# Designing a minibinder for a halobacterial PUA domain-containing protein

The target is a PUA domain-containing protein from Halobacteria.

Target sequence: MTDADERDRRQLRTVADYQFGRGAGAALFPEAEALRIDRTSSGRPSQVHADAGRVVTYAVDGRFTLGVEGGRRLLAALDPPAYRVVVGEESEPFVRDGKNAFAKFVRDVDPRIRPGDEVVVVDESDALLAVGRAELSADAMADFGTGMAVKVRSGHAGPA

Starting binder sequence: SPYRADVEAAGRESLEELRASGKPPTEDSIILSIVKFLVKRLPEVEKSKLEFVVMQVVDDVDPRGMTLRQQLEEQARRIIRELDALQ

Predicted starting complex, target first:
């Protein structure tokens, strides 16, 4: 694990802006923050960590998957409905515990979500519950009575 | 576990129902069957809690290489653990 230099930060921000839109790179990888990078044996970045936790991981397709800290940063930077899957209060304790989000319990969703997208799962007050991968499109989430909407990678425990 | 006997019985009832249907089981048919019998046997547990646990467990168990009995028995074990853990 090594400290991120300026070249690393520019590359990371470029990928984030492409994946999540303008401003995502600056939100995920602030200039003044100490970030640490895990690398593959070939030297390519694999994971990015902040003091607060994992921000992102490079997936095999060259896009990011989100850690909880990455999800927190995106949620703060991107306006609703961007990348959000909204669930009802009955889902909250399960999703915070890392259980998947199911279409039956989705209350609202970013209409641009497609299967495979990295998303944040939020409650109806836009509070972070989890990060994960969308398994259904936004339209499919709205139409289905059953099925997994989000495969949760990590839940956010929330305030004590 | 206060849930064991009821969950195991629900699993056996689901196995009987799914075999009698004459159709190959799907994830949806398995979920609906298990939830139906759990709601009857565990009226003190909120239906949405039972639904969430069953959906999670059915999604997590890989059915490849299992008989329907083996699948339902593994799912019952996991449901018991999840209900115990989420009290």
């Amino acid at each position: 694990m090594t400290d991120a230099d300026e070249r690393d930060r520019r590359q990371l921000r470029t990928v984030a802006d492409y994946q999540f839109g303008r401003g995502a790179g600056a939100a995920l990888f602030p200039e003044a923050e100490a970030l640490r990078i895990d690398r593959t044996s070939s030297g390519r970045p694999s994971q990015v960590h902040a003091d607060a936790g994992r921000v992102v991981t490079y997936a095999v397709d060259g896009r990011f998957t989100l850690g909880v800290e990455g999800g927190r940063r995106l949620l703060a930077a991107l306006d609703p409905p961007a990348y959000r899957v909204v669930v009802g209060e009955e889902s909250e304790p399960f999703v915070r515990d890392g259980k998947n989000a199911f279409a039956k319990f989705v209350r609202d969703v970013d209409p641009r979500i497609r299967p495979g997208d990295e998303v944040v799962v939020v409650d109806e007050s836009d509070a972070l519950l989890a990060v994960g991968r969308a398994e259904l499109s936004a339209d499919a989430m709205a139409d289905f009575g059953t099925g997994m909407a989000v495969k949760v990678r990590s839940g956010h425990a929330g305030p004590a | 576990s206060p849930y064991r006997a009821d969950v195991e019985a629900a699993g056996r009832e689901s196995l009987e129902e799914l075999r009698a249907s004459g159709k190959p089981p799907t994830e949806d048919s398995i979920i609906l069957s298990i939830v139906k019998f759990l709601v009857k046997r565990l009226p003190e547990v909120e239906k949405s809690k039972l639904e969430f646990v069953v959906m999670q467990v059915v999604d997590d168990v890989d059915p490849r290489g299992m008989t329907l009995r083996q699948q339902l028995e593994e799912q019952a074990r996991r449901i018991i653990r999840e209900l115990d853990a989420l009290q």

All structures and effects on binding described here are computed, and none has been tested experimentally.

## Step 1: E51K, V53I, L86F

Is a binder with E51K, V53I and L86F expected to bind worse than the starting design, our baseline?

Prediction: Yes, worse. In the baseline, binder E51 forms a salt bridge with target K104, while binder V53 and L86 rest against target F94. The variant cannot be placed reliably on the target. A lysine facing K104 may be repelled, but the changes are not tested separately, and all are dropped.

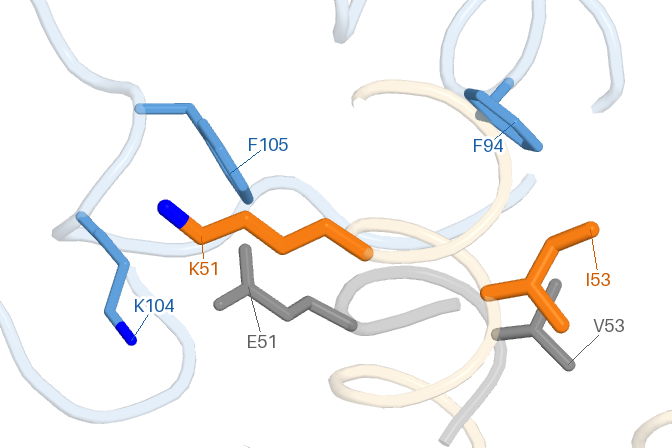
Binder changes E51K and V53I, with old side chains gray, new ones orange, and target F94, K104 and F105 blue. Dashes in these pictures mark polar contacts in a single prediction; the discussion ignores those that don't recur across predictions.

## Step 2: V35A

Does V35A help modelled binding, hurt it or leave it alone?

Prediction: It hurts. V35, in binder helix 2, has no stable target contact, and the variant's placement is uncertain, so contacts offer no explanation. The valine, which stays, may support the binder's own fold.

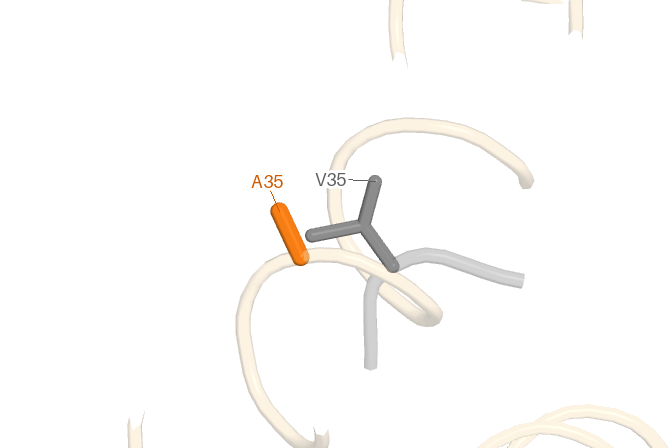
Binder change V35A, with no target residue near enough to draw.

## Step 3: F52I

Does F52I reduce predicted binding?

Prediction: No, it greatly increases it. F52, in binder helix 3, lies against target S91, F94, F102 and F105. Isoleucine keeps F94 and F105 and trades the others for target E90, while binder E51 and M55 now also reach F105. The smaller hydrophobic side chain may let the helix settle better against this aromatic patch. This design becomes the baseline.

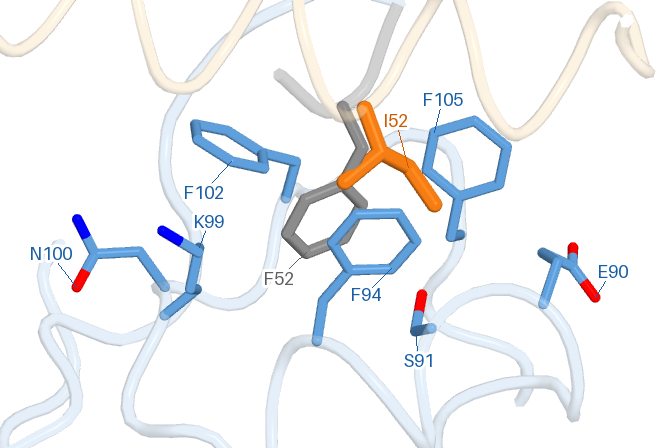
Binder change F52I among target E90, S91, F94, F102 and F105.

## Step 4: S48E, D59I, L86I

What happens to computed affinity with S48E, D59I and L86I?

Prediction: It holds about steady. Binder position 48 keeps target E90 and adds F105, and position 59 keeps target M148 and adds F102. Binder position 86, however, loses target F94. These gains and losses may cancel, and the baseline stays.

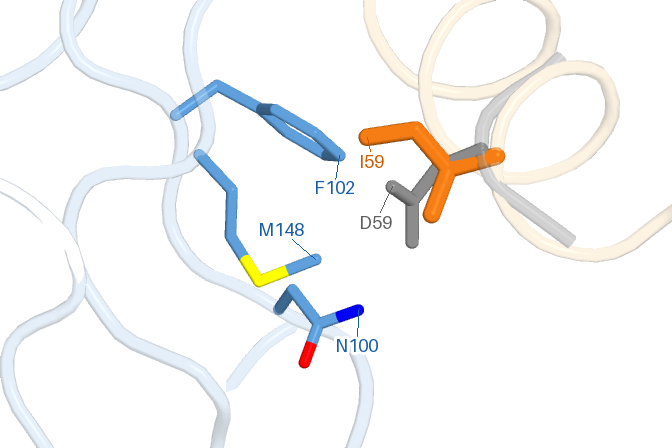
Binder change D59I beside target N100, F102 and M148.

## Step 5: E51W, M55F, Q56D

What would you expect E51W, M55F and Q56D to do to binding strength?

Prediction: Probably weaken it greatly. Besides removing binder E51's salt bridge, they replace M55, which fits against target F102, K104, F105 and T146, and Q56, which touches target K99 and F102 and hydrogen bonds to the N100 backbone. No dependable complex emerges. The rings may crowd the site, and aspartate cannot donate a hydrogen bond as glutamine can. None is kept.

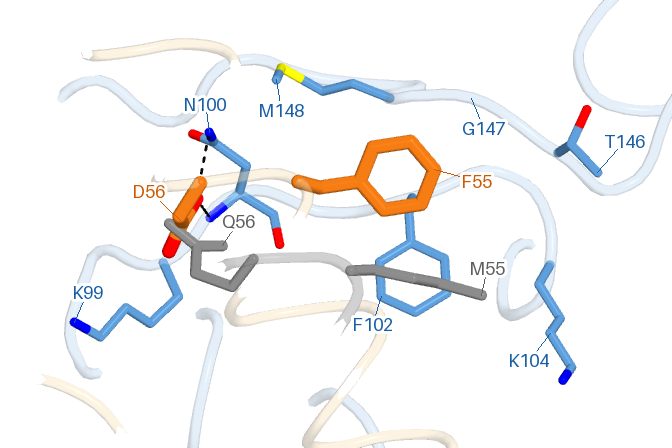
Binder changes M55F and Q56D near target K99, N100, F102 and T146.

## Step 6: M55I, Q56I, D59A

Do M55I, Q56I and D59A impair modelled binding?

Prediction: Yes, severely, so the baseline stands. With no trustworthy bound structure, the reasons are inferences. Isoleucine lacks binder M55's reach and cannot make Q56's hydrogen bond to target N100, while alanine may fall short of target M148.

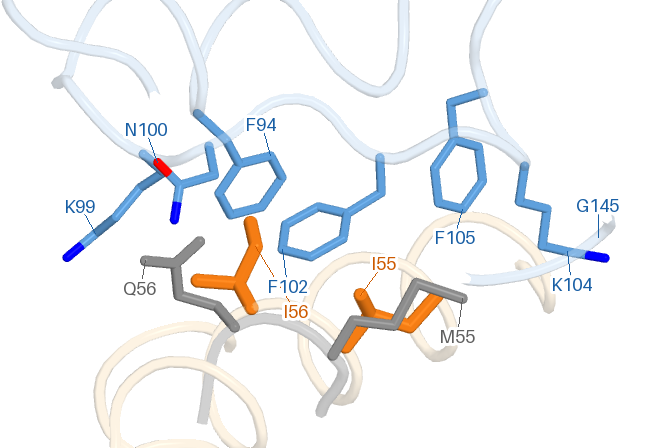
Binder changes M55I and Q56I near target N100, F102 and F105.

## Step 7: D28W, M55W, Q56S

Is the variant with D28W, M55W and Q56S expected to bind worse than the baseline?

Prediction: Yes, far worse, and it is discarded. The changes replace binder D28, which hydrogen bonds to target T146, along with M55 and Q56, which both meet target F102. The new arrangement is uncertain. Tryptophan may be too bulky at 55, and serine too short to reach target N100.

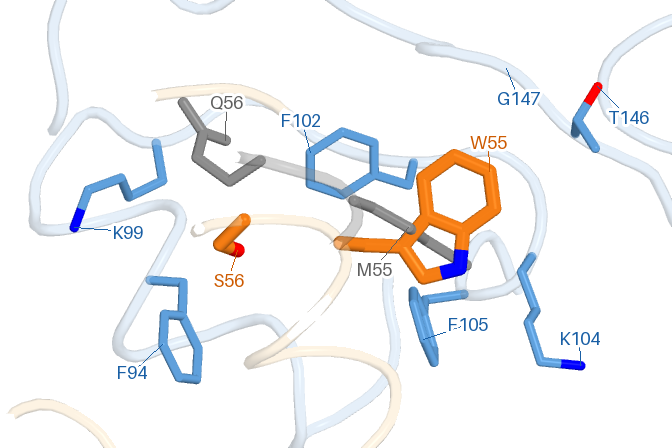
Binder changes M55W and Q56S near target K99, F102, F105 and T146.

## Step 8: I52N, M55N, E82T

How would you rate I52N, M55N and E82T: helpful, harmful or neutral?

Prediction: Very harmful, and none is carried forward. Polar amides replace the binder's hydrophobic side chains over target F94, F102 and F105, and threonine cannot form binder E82's salt bridge with target K99. Either loss could matter, though there is no reliable complex to inspect.

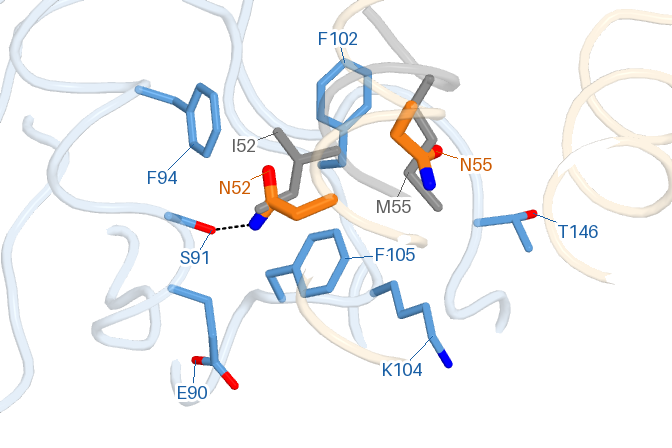
Binder changes I52N and M55N facing target F94, F102 and F105.

## Step 9: E82K

Does E82K reduce predicted binding?

Prediction: Yes, sharply. The salt bridge from binder helix 4 to target K99 disappears, and the new lysine only grazes target F94 and K99. Other contacts shift: binder D60 pairs with K99 instead, while binder E51 leaves target F105 and M55 leaves target K104. This lone change suggests that position 82 should complement K99's positive charge. E82 stays.

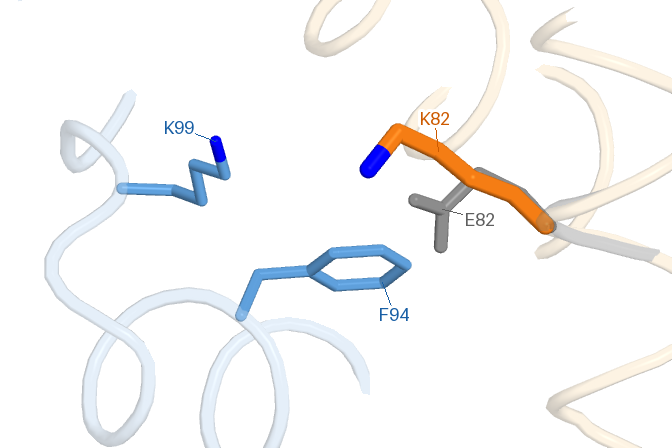
Binder change E82K near target F94 and K99, with the old binder overlaid on the new pose.

## Step 10: M55L, R77K

How does computed affinity respond to M55L and R77K?

Prediction: It falls, and neither change is kept. Binder L55 still meets target F102 and F105 but misses K104 and T146, and binder D28 loses its hydrogen bond to T146. Binder position 77 makes no lasting target contact either way, so leucine's shorter, branched shape is the likelier cause.

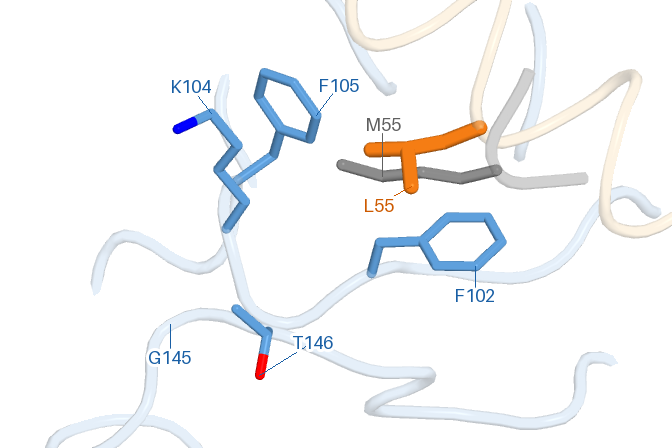
Binder change M55L beside target F102, K104, F105 and T146.

## Step 11: V39A, M55L, R81E

What, if anything, would you expect V39A, M55L and R81E to do to binding?

Prediction: Probably weaken it. Binder L55 holds only target F102, and binder D28 again loses target T146. This echoes step 10, although binder positions 39 and 81, which have no consistent target contacts, could act indirectly. The baseline is unchanged.

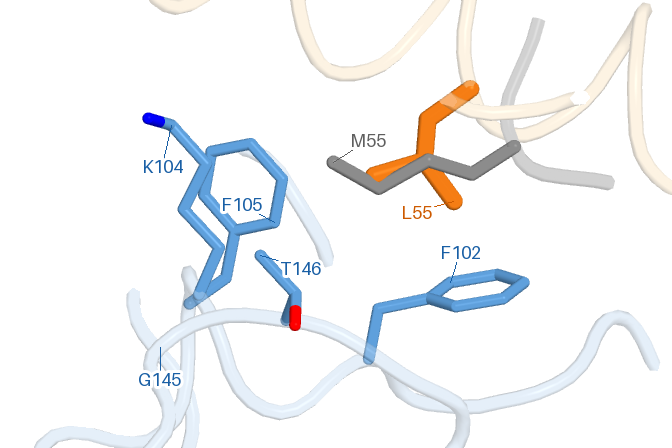
Binder change M55L with target F102, F105, G145 and T146.

## Step 12: S14V, L32E, R69E

Do S14V, L32E and R69E impair modelled binding?

Prediction: No, it is left about intact. None of these binder positions steadily engages the target before or after, which probably explains the tolerance. The changes are not adopted.

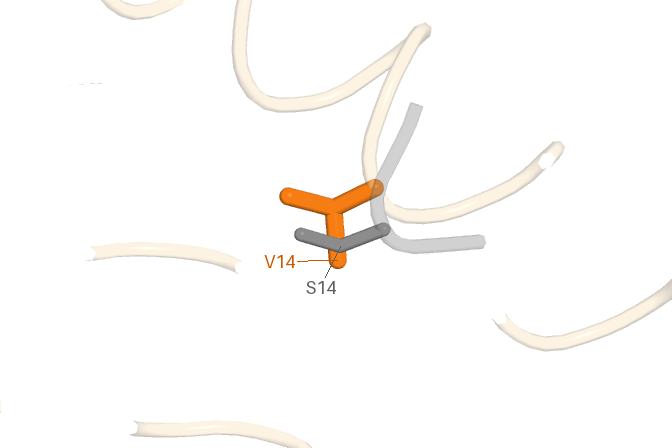
Binder change S14V, with no target residue close enough to show.

## Step 13: D28E, Q56N

Is the variant with D28E and Q56N expected to bind worse than the baseline?

Prediction: No, better, and it becomes the baseline. Binder N56 keeps glutamine's contacts with target K99 and F102 and its hydrogen bond to the N100 backbone. Binder E28 only brushes target T146, where D28 made a hydrogen bond, and binder M55 loses target K104. These contacts do not explain the gain. Perhaps the shorter amide gives up less flexibility on binding, but neither change is isolated.

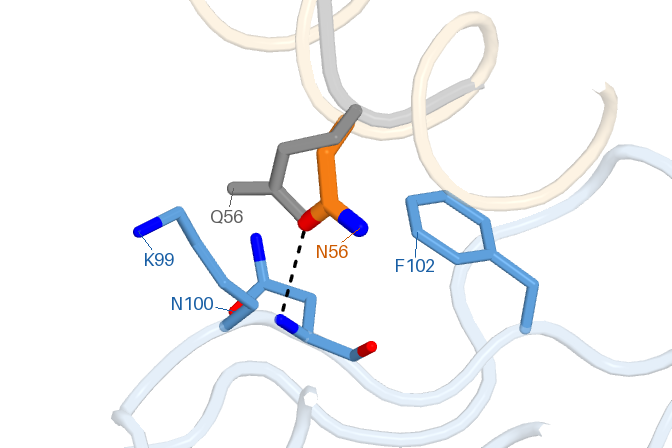
Binder change Q56N beside target K99, N100 and F102.

## Step 14: E51L, N56H, E82I

Do E51L, N56H and E82I help, hurt or make no difference?

Prediction: They hurt badly and are dropped. Binder L51 still touches target K104 and F105 but forms no salt bridge. Binder H56 meets target F94 and F102 without bonding to N100, and binder I82 exchanges the target K99 salt bridge for contact with F94. Extra packing and a bridge from binder D60 to K99 apparently cannot replace the lost polar interactions.

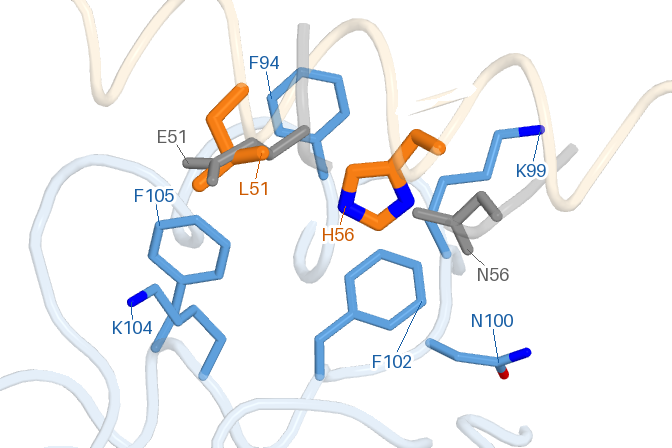
Binder changes N56H and E51L near target F94, N100, F102 and K104.

## Step 15: Y3F, K49A

Do Y3F and K49A reduce predicted binding?

Prediction: Yes, greatly, so the baseline remains. Binder Y3 has no regular target contact, and binder K49 only skims target F94. The variant cannot be positioned with confidence, and these sparse contacts do not account for the drop.

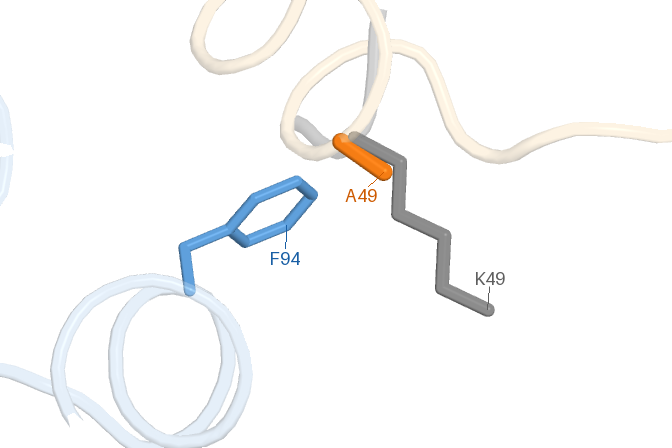
Binder change K49A beside target F94.

## Step 16: L32H, S48K

What becomes of computed affinity with L32H and S48K?

Prediction: It falls. Binder K48 keeps serine's contacts with target E90 and F105 but brings a positive charge near target R107. Binder positions 31, 32 and 55 all lose touch with target T146. Both repulsion and lost packing may contribute, and neither change is kept.

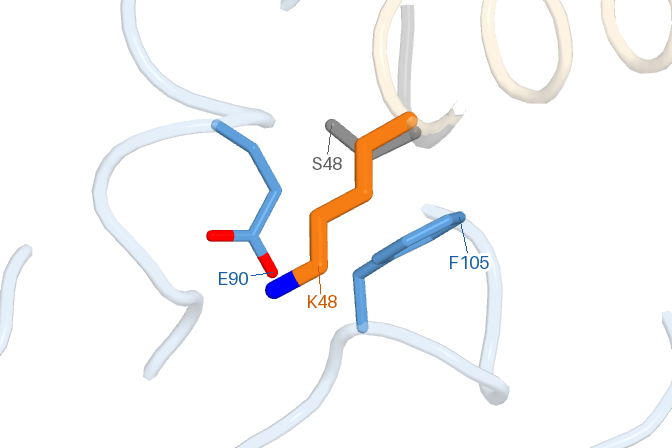
Binder change S48K beside target E90 and F105.

## Step 17: K40A, K49A, D59H

What would you expect K40A, K49A and D59H to do to binding strength?

Prediction: Probably strengthen it, and all are kept. Where binder D59 touches only target M148, histidine also lies against F102 and G147 and hydrogen bonds to the T146 backbone. Binder A49 settles against target F94, while binder position 40 stays off the interface.

Histidine's combination of a flat ring and polar atoms plausibly suits this loop surface, though its effect is not isolated. K49A also appears in step 15, so a group's outcome need not apply to each member.

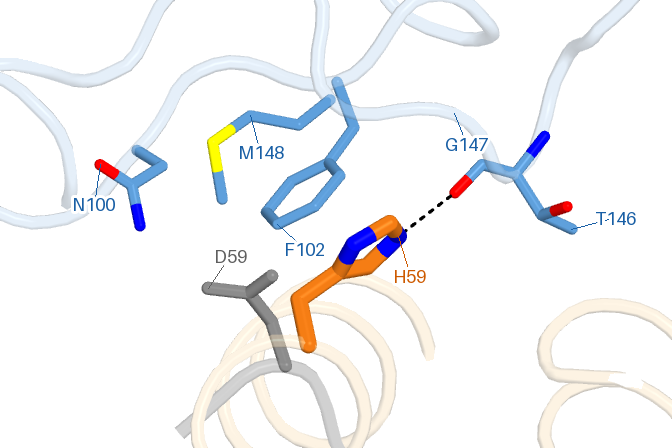
Binder change D59H among target F102, T146, G147 and M148.

## What this target wants from a binder

The best design comes from step 17 and is predicted to bind far better than the start. It carries D28E, K40A, K49A, F52I, Q56N and D59H.

Final binder sequence: SPYRADVEAAGRESLEELRASGKPPTEESIILSIVKFLVARLPEVEKSALEIVVMNVVHDVDPRGMTLRQQLEEQARRIIRELDALQ

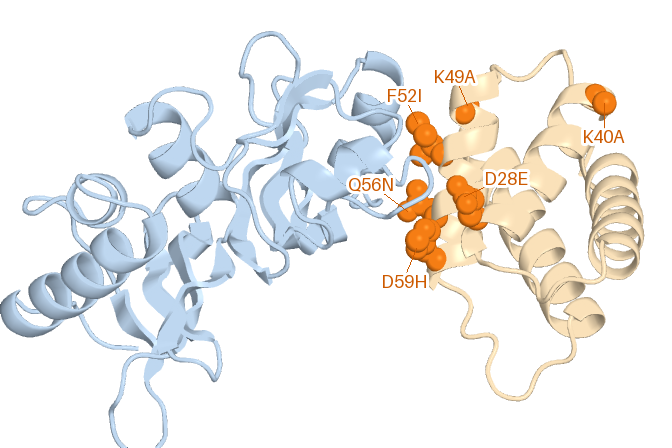
The final complex, with the target pale blue, the binder pale orange and side chains that differ from the start as orange spheres.

The predictions favor moderately sized hydrophobic side chains on binder helix 3, covering target F94, F102 and F105. Isoleucine at 52 has the clearest support. Flexible methionine suits 55, where every replacement fares worse, though always alongside other changes. Binder A49, V53 and L86 add packing around target F94, while binder I31 and L32 meet target T146.

Around that core, the predictions favor matched polar groups: glutamates at binder 51 and 82 for target K104 and K99, an amide such as asparagine at 56 for target N100, and probably histidine at 59 for the target loop from T146 to M148.

They argue against positive charge at binder 82, and less certainly at 48 and 51. They also disfavor shrinking binder V35 to alanine, putting polar residues at 52 and 55, and trading the surrounding salt bridges and hydrogen bonds for more hydrophobic contact.